The surface this binder covers on its target, a bacterial DUF1667 domain-containing protein, is a stretch of beta strands and loops with a helix along one side. It mixes methionines and other nonpolar side chains with serines, threonines and several positive charges. The binder is a 72-residue minibinder.

Target sequence: MKKHEMICIVCPMSCHLEVDLDDQGQVLNVAGNACNRGDVYARKELTNPTRMLTSTVKILGAMYERLPVITSSDIPKGMMFEVMKALAHVEVVAPIKMNEVIIKNVCGLDVDIIASRSMERTH

Starting binder: SDEMEEMAKLMAIAMERALEILAEEYGDPFEDDDNNLGFEMEPDEEEDIWHVTVLFSDGNEIEMTAPIERED

A model of the two together, with the target as the first chain:
């Protein structure tokens, strides 16, 4: 049995959590959480963490050469590099508006890549 | 949703700040067209910061923090 300590970041209470894990990484127990959200957070974070990913794609005709983009929702951390690989080959042409979909259902996920800022055409 | 749009704006500001920090330390990461960066960000409202993991195309990662900056 392994003990793991972490801070719950779901709410302002910042509960100090103690998580018991088996040798296979399964969560046996979560202690220290003031609410169920802390228990859920600890289990998710240690077994299937998800995060938002921001990055850039190449853009033509704008003041800058790279357009900031973001995932429309959390993706599994294990998918970060696959998504980055998909972005490496993307090229768009200004103008682009904030929230415009750049890639629909990236890497087969139920997640889109959207522009996180607008860029005007300059040339 | 409105919350997702606001989060996207905050994360874009944080990414631009992180790029400034990276450029000072590592130089322009985009000089090679094949280079790109990914930014994984987790908010820490208590400290008013983002915990940022910078993902390099070669598989390397570094960690840094950036302030949560709001336009309002």
């Amino acid at each position: 049995m392994k003990k793991h300590e972490m801070i719950c970041i779901v709410c302002p209470m910042s509960c100090h959590l103690e998580v018991d894990l088996d040798d296979q990484g399964q969560v046996l127990n979560v202690a220290g959480n003031a609410c169920n959200r802390g228990d859920v957070y600890a289990r998710k974070e240690l077994t299937n963490p998800t995060r938002m990913l921001t990055s850039t794609v190449k853009i033509l005709g704008a003041m800058y050469e790279r357009l900031p983009v973001i995932t429309s929702s959390d993706i599994p951390k294990g998918m970060m590099f696959e998504v980055m690989k998909a972005l490496a080959h993307v090229e768009v042409v200004a103008p682009i508006k904030m929230n415009e979909v750049i890639i629909k259902n990236v890497c087969g996920l139920d997640v889109d890549i959207i522009a996180s800022r607008s860029m005007e055409r300059t040339h | 949703s409105d919350e997702m749009e606001e989060m996207a704006k905050l994360m874009a500001i944080a990414m631009e700040r992180a790029l400034e920090i990276l450029a000072e330390e590592y130089g322009d990461p985009f000089e090679d067209d094949d280079n790109n960066l990914g930014f994984e960000m987790e908010p820490d409202e208590e400290e008013d910061i983002w915990h940022v993991t910078v993902l390099f195309s070669d598989g390397n990662e570094i960690e840094m923090t950036a302030p949560i900056e709001r336009e309002d």

All structures and outcomes here come from a computer model, and none is a laboratory measurement. Mutations are always in the binder, and each mutant is compared with the template, the best design up to that point.

## Phe30Tyr

Binder Phe30 sits in a loop and rests against target Arg66. What does adding a hydroxyl to its ring do?

Prediction: The mutant ranks higher and becomes the template. Tyr30 keeps the Arg66 contact and hydrogen-bonds to target Thr56, so the gain probably comes from adding a polar bond without sacrificing packing.

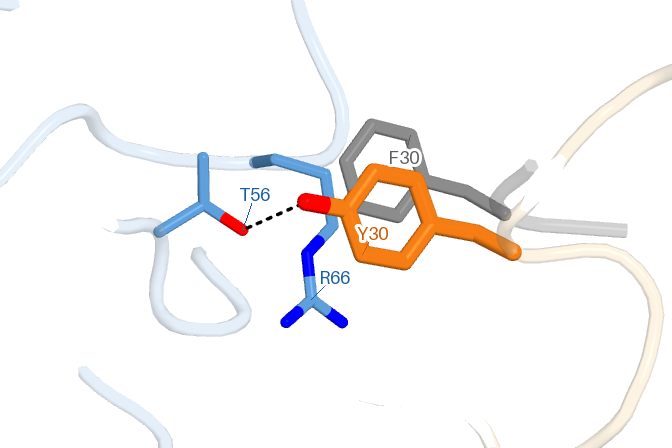
Phe30Tyr beside target Thr56 and Arg66, with the old side chain gray, the new one orange and target residues blue. The close-ups each come from a single predicted structure, whose polar contacts are dashed; the text goes by what most predictions agree on, which may be fewer bonds.

## Met4Phe

In the binder's first helix, Met4 lies against target Met52 and Ser72. How does a rigid ring fare in place of this flexible chain?

Prediction: The predicted effect is positive, and Phe4 is carried forward. It holds both contacts and also reaches target Ile114, suggesting that the ring fills this largely nonpolar patch more completely.

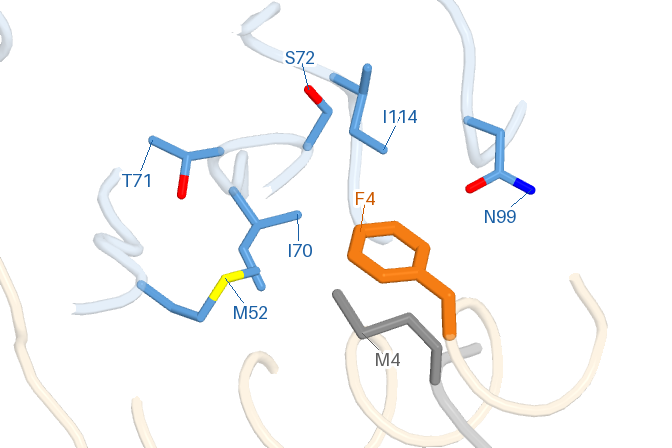
Met4Phe among target Met52, Ile70, Ser72 and Ile114.

## Glu61Met

Glu61, on the binder's third strand, only grazes target Phe81. Does a nonpolar neighbor for that ring matter?

Prediction: The rank is about the same, and the template stays. Met61 does settle against Phe81, but the added contact appears to be worth little.

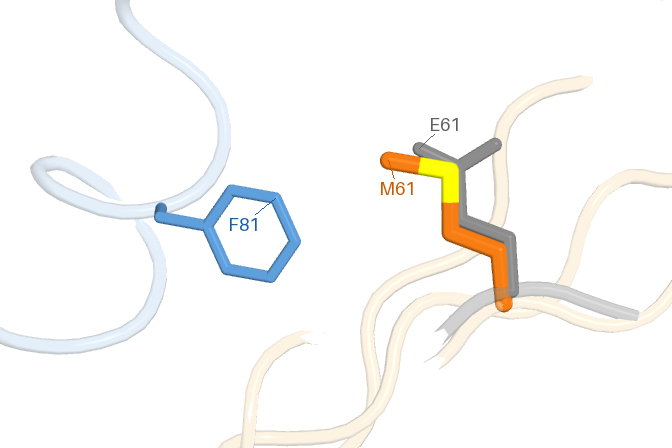
Glu61Met next to target Phe81.

## Asp34Asn and Met41Gln

Binder loop residue Asp34 brushes target His89, while Met41, on the first strand, leans on target Thr54. What happens when both become amides?

Prediction: This mutant is more likely to bind, by the model, and both mutations are kept. Asn34 has no stable contact, whereas Gln41 hydrogen-bonds to Thr54. Binder Met11 also gains contact with Thr54, and Glu40 loses its packing against target Arg51. A polar partner for the threonine hydroxyl is a plausible explanation, though neither mutation is tested alone.

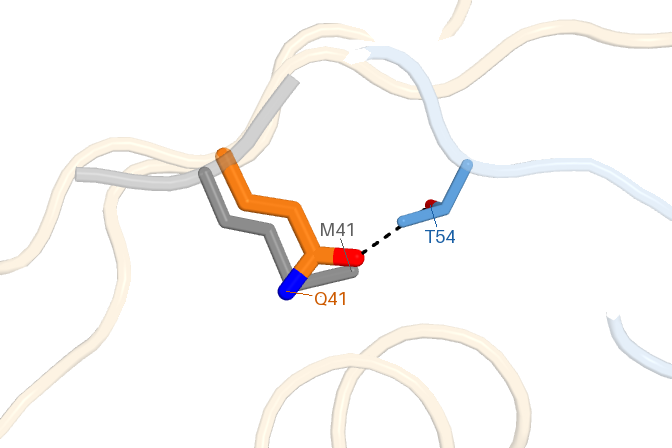
Met41Gln beside target Thr54.

## Glu40Ile and Ser57Met

Glu40, on the binder's first strand, forms a salt bridge with target Lys77 and touches target Met80. Loop residue Ser57 scarcely reaches target Met84. What comes of making both nonpolar?

Prediction: The pair is predicted to boost binding and joins the template. Ile40 lies against target Arg51 and Met80, and Met57 against target Met84 and Lys85. Elsewhere, binder Asn36 gains a hydrogen bond to the backbone of target Thr56, while Leu55 leaves target Phe81. Covering more of the target helix may outweigh the lost salt bridge, but the credit cannot be divided.

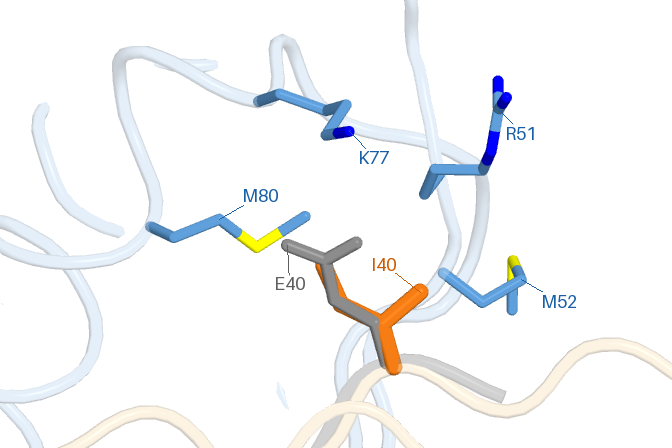
Glu40Ile with target Arg51, Met52, Lys77 and Met80.

## Phe4His and Lys9Gln

In the first helix, Phe4 contacts target Met52, Ser72 and Ile114, and Lys9 contacts target Met98. How do a smaller, polar ring and a neutral amide compare?

Prediction: The mutant ranks lower and is dropped. Gln9 still touches Met98, but His4 has no lasting contact. Vacating the Phe4 patch is the likelier cause, even though binder Met11 picks up Met52.

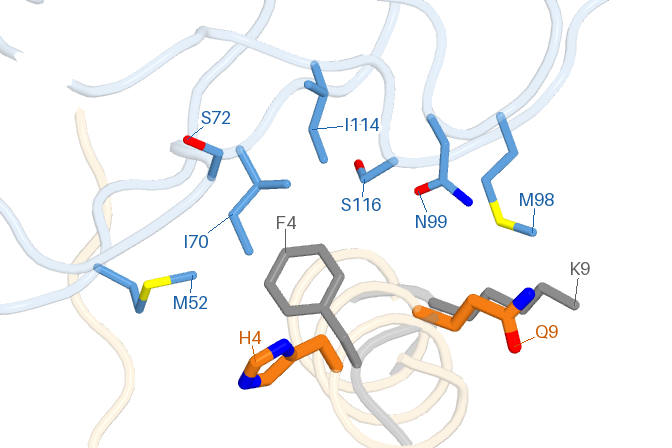
Phe4His and Lys9Gln with target Met52, Ser72, Met98 and Ile114.

## Leu19Tyr and Met57Ala

Leu19, in the first helix, just reaches target Thr56, and Met57 covers target Met84 and Lys85. What if the first grows and the second shrinks?

Prediction: The predicted effect is negative, so the template stands. Tyr19 still only grazes Thr56, and Ala57 keeps just a faint touch on Met84. Binder Leu55 regains target Phe81, but Asn36 loses target Ala88. Alanine is probably too short to cover the target helix, although the tyrosine may share the blame.

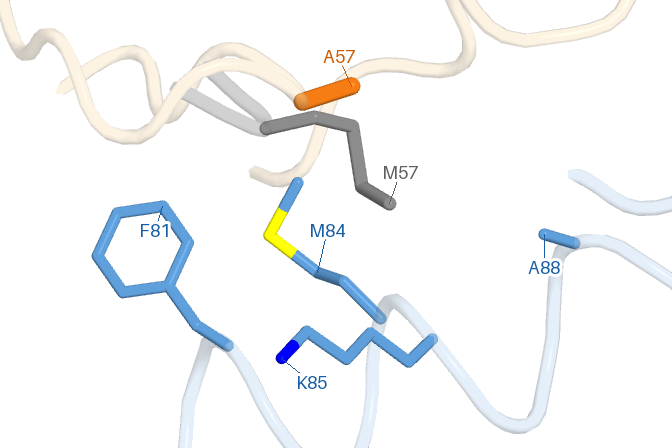
Met57Ala facing target Phe81, Met84, Lys85 and Ala88.

## Glu16Arg

Glu16, in the first helix, makes a salt bridge with target Arg117. What does reversing its charge do?

Prediction: The rank hardly moves, and Glu16 stays. Arg16 puts a positive charge near Arg117 at no evident cost, which suggests that the salt bridge contributes little.

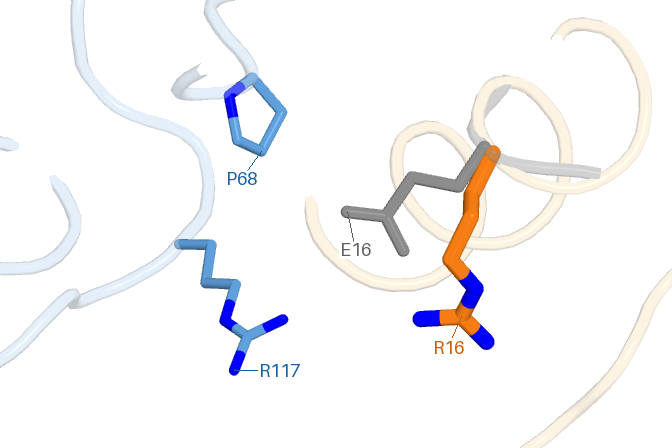
Glu16Arg near target Pro68 and Arg117.

## Trp50Met

Trp50, on the binder's second strand, has no persistent contact with the target. Does replacing its large ring register?

Prediction: The predicted effect is neutral, and the template is unchanged. Met50 makes no steady contact either, consistent with a position outside the interface. Binder Met11 slips off target Ile70 without apparent penalty.

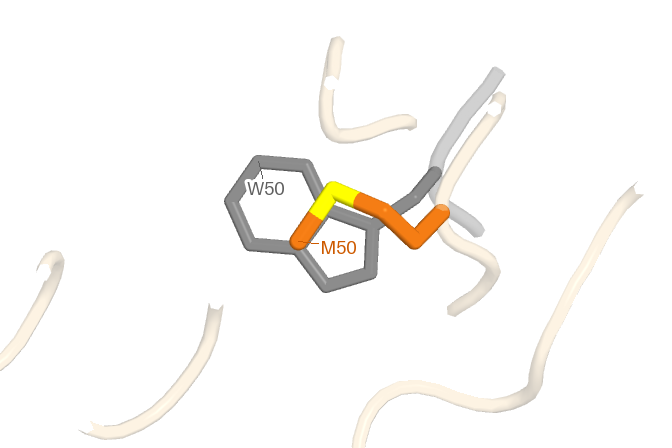
Trp50Met, with no target residue near enough to draw.

## Phe4Met, Tyr30Phe and Ile40Glu

Phe4 spans target Met52, Ser72 and Ile114, Tyr30 engages target Thr56 and Arg66, and Ile40 meets target Arg51 and Met80. What follows when all three return to their starting identities?

Prediction: The mutant ranks far lower and is discarded. Met4 merely skims Ser72, Phe30 lacks the bond to Thr56, and Glu40 trades Arg51 packing for the Lys77 salt bridge. The loss agrees with the separate gains from Phe4 and Tyr30, while the share of position 40 remains uncertain.

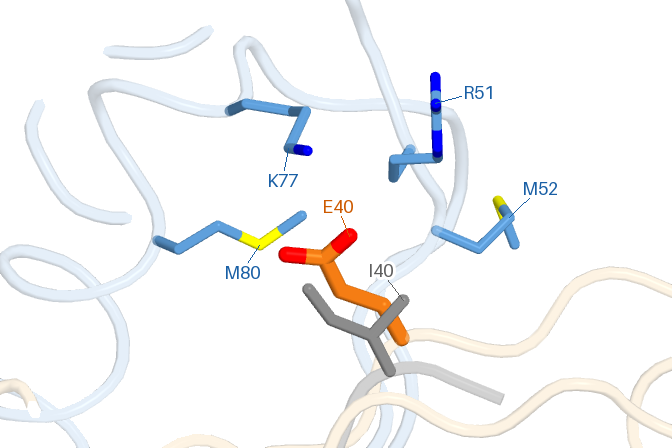
Ile40Glu with target Arg51, Met52, Lys77 and Met80.

## Ala12Ser

Ala12, in the first helix, lightly touches target Pro68 and Ser116. What does a hydroxyl do here?

Prediction: By the model, binding is about as likely as before, and Ala12 remains. Ser12 hydrogen-bonds to Ser116, while binder Met11 loses target Ile70. The new bond may do little more than replace bonds to water.

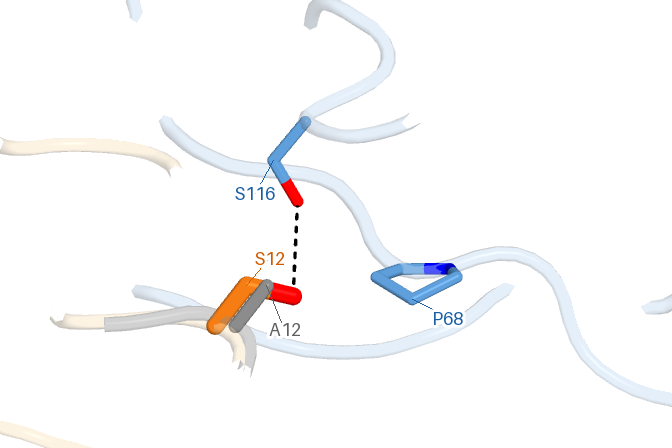
Ala12Ser beside target Pro68 and Ser116.

## Met15Tyr and Glu16Leu

From the first helix, Met15 stretches across target Thr54, Ser55, Thr56 and Pro68, and Glu16 pairs with target Arg117. How do tyrosine and leucine fare in their places?

Prediction: The pair is predicted to diminish binding greatly and is not kept. Tyr15 retains only Thr56 and Pro68, and Leu16 hardly reaches Arg117. Binder Ala8 loses target Ile70, Met11 loses Thr54, and Tyr30 loses its bond to Thr56. Since the salt bridge appears dispensable, the likelier culprit is a bulky ring at 15 unsettling its neighbors, though it is not tested alone.

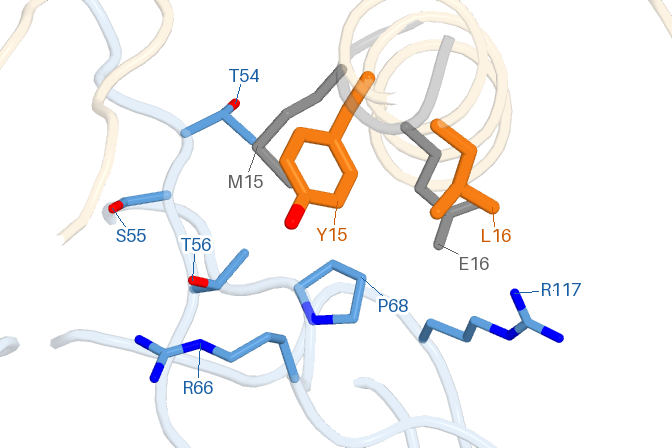
Met15Tyr and Glu16Leu with target Thr54, Ser55, Thr56, Pro68 and Arg117.

## Phe4Gln, Tyr30Asp and Met57Val

Phe4 occupies the patch around target Ile114, Tyr30 contacts target Thr56 and Arg66, and Met57 lies along target Met84 and Lys85. What do smaller side chains do at these sites?

Prediction: The mutant is less likely to bind, by the model, and the template holds. Gln4 and Asp30 make no stable contacts, and Val57 only brushes target Phe81 and Met84. Binder Asn36 also loses its bond to the Thr56 backbone. Any of these losses could contribute.

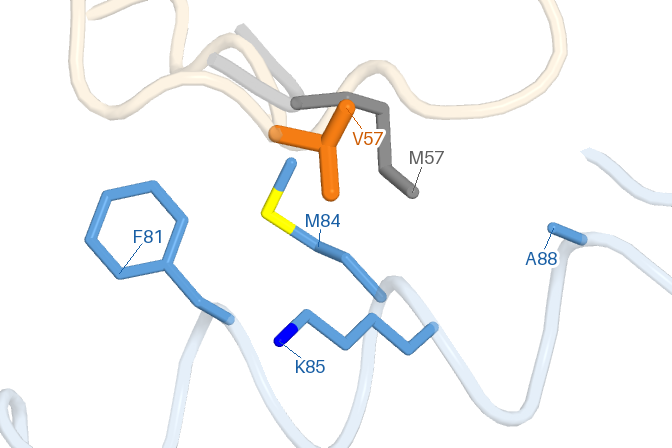
Met57Val facing target Phe81, Met84, Lys85 and Ala88.

## Lys9Val

Binder Lys9 rests on target Met98. Does a short, branched, uncharged side chain change matters?

Prediction: The mutant ranks about level with the template, which keeps Lys9. Val9 preserves the Met98 contact, and binder Gln41 adds packing against target Thr54. Neither lysine's length nor its charge seems essential.

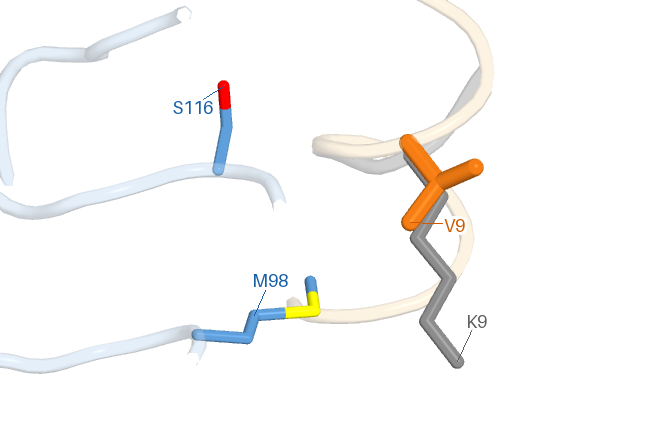
Lys9Val near target Met98 and Ser116.

## Glu16Pro

Binder Glu16 still pairs with target Arg117 from the first helix. What happens with proline there?

Prediction: The predicted effect is strongly negative, and the mutant is set aside. Pro16 has no steady contact, and the binder shifts on the target. Its Glu5 and Lys9 leave target Met98 and its Ala8 leaves target Ile70, while its Glu42 and Glu46 find target Lys77 and His16, respectively. Proline cannot donate a backbone hydrogen bond, so a disturbed helix is a likelier cause than the missing salt bridge.

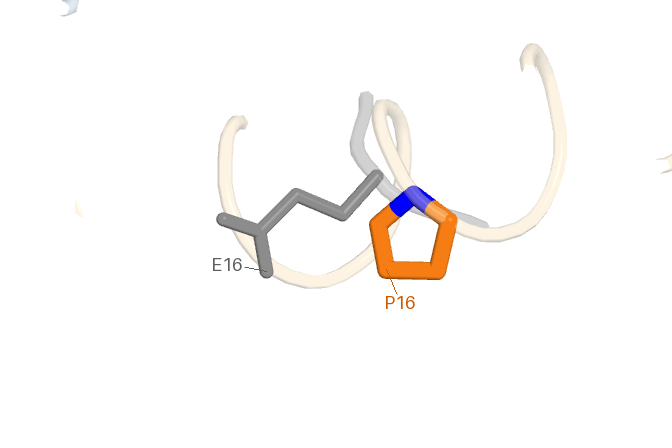
Glu16Pro, with the old binder overlaid on the new pose and no target residue close enough to draw.

## Lys9Arg, Glu16Met and Asp33Pro

Lys9 touches target Met98, Glu16 bridges to target Arg117, and loop residue Asp33 grazes target Ala88. What is the combined effect of changing all three?

Prediction: The mutant ranks higher and becomes the template. Met16 nestles against target Pro68, and binder Ala12 now sits against target Ser116. Arg9 only skims Met98 and Ser116, and Pro33 still just grazes Ala88. The new packing may explain the gain, or proline may steady the loop, but no mutation is isolated.

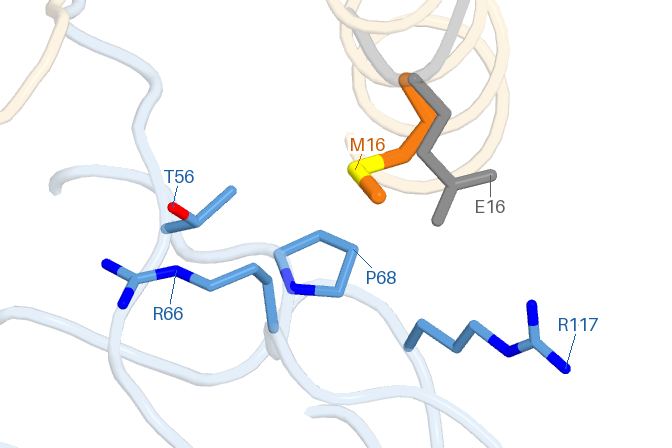
Glu16Met with target Thr56, Arg66, Pro68 and Arg117.

## Arg9Glu and Met11Leu

In the first helix, Arg9 lightly contacts target Met98 and Ser116, and Met11 spans target Thr54 and Ile70. What do a reversed charge and a branched chain bring?

Prediction: The pair is predicted to diminish binding and is not adopted. Glu9 lies against Met98, but Leu11 reaches only Thr54, and binder Ala12 loses its packing against target Pro68 and Ser116. The helix seems to sit less snugly, and either mutation could be responsible.

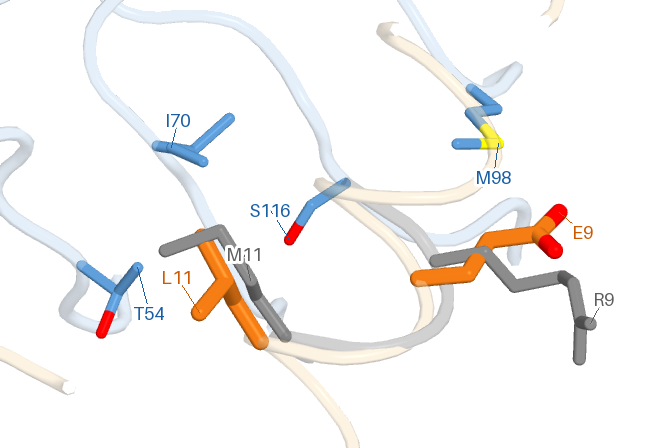
Met11Leu and Arg9Glu with target Thr54, Ile70, Met98 and Ser116.

## The best design

The best design is the template produced by Lys9Arg, Glu16Met and Asp33Pro, which also carries Met4Phe, Phe30Tyr, Asp34Asn, Glu40Ile, Met41Gln and Ser57Met. It ranks far higher than the start, and the model is confident in its interface.

Final binder: SDEFEEMARLMAIAMMRALEILAEEYGDPYEDPNNNLGFIQEPDEEEDIWHVTVLFMDGNEIEMTAPIERED

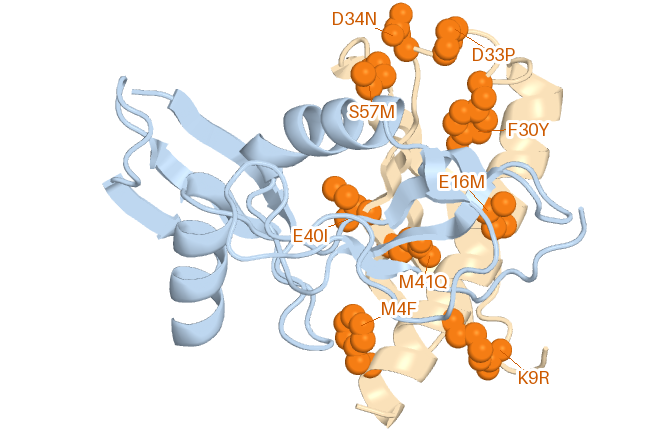
The whole final complex, with the target pale blue, the binder pale orange and side chains that differ from the start as orange spheres.

## What this target wants

The predictions favor a first helix with a nonpolar face: phenylalanine at binder position 4 against target Met52, Ser72 and Ile114, small residues at 8 and 12, and flexible methionines at 11, 15 and 16 over the surface around target Thr54, Pro68 and Ile70. Along the target helix, from Met80 to Lys85, they favor nonpolar side chains with enough reach, here binder Ile40, Leu55 and Met57.

They also favor hydrogen-bond partners for the target strand from Thr54 to Thr56, supplied by binder Tyr30, Asn36 and Gln41 and the backbone of Leu37 and Phe39. The evidence is clearest for Phe4 and Tyr30, since the other preferences rest on combined mutations or modelled contacts.

The predictions argue against proline at 16 and, less directly, against polar residues at 4, a bulky ring at 15 and short side chains at 57. Single changes at 9, 12, 50 and 61 make little difference, and the salt bridges to target Lys77 and Arg117 appear expendable where nonpolar packing takes their place.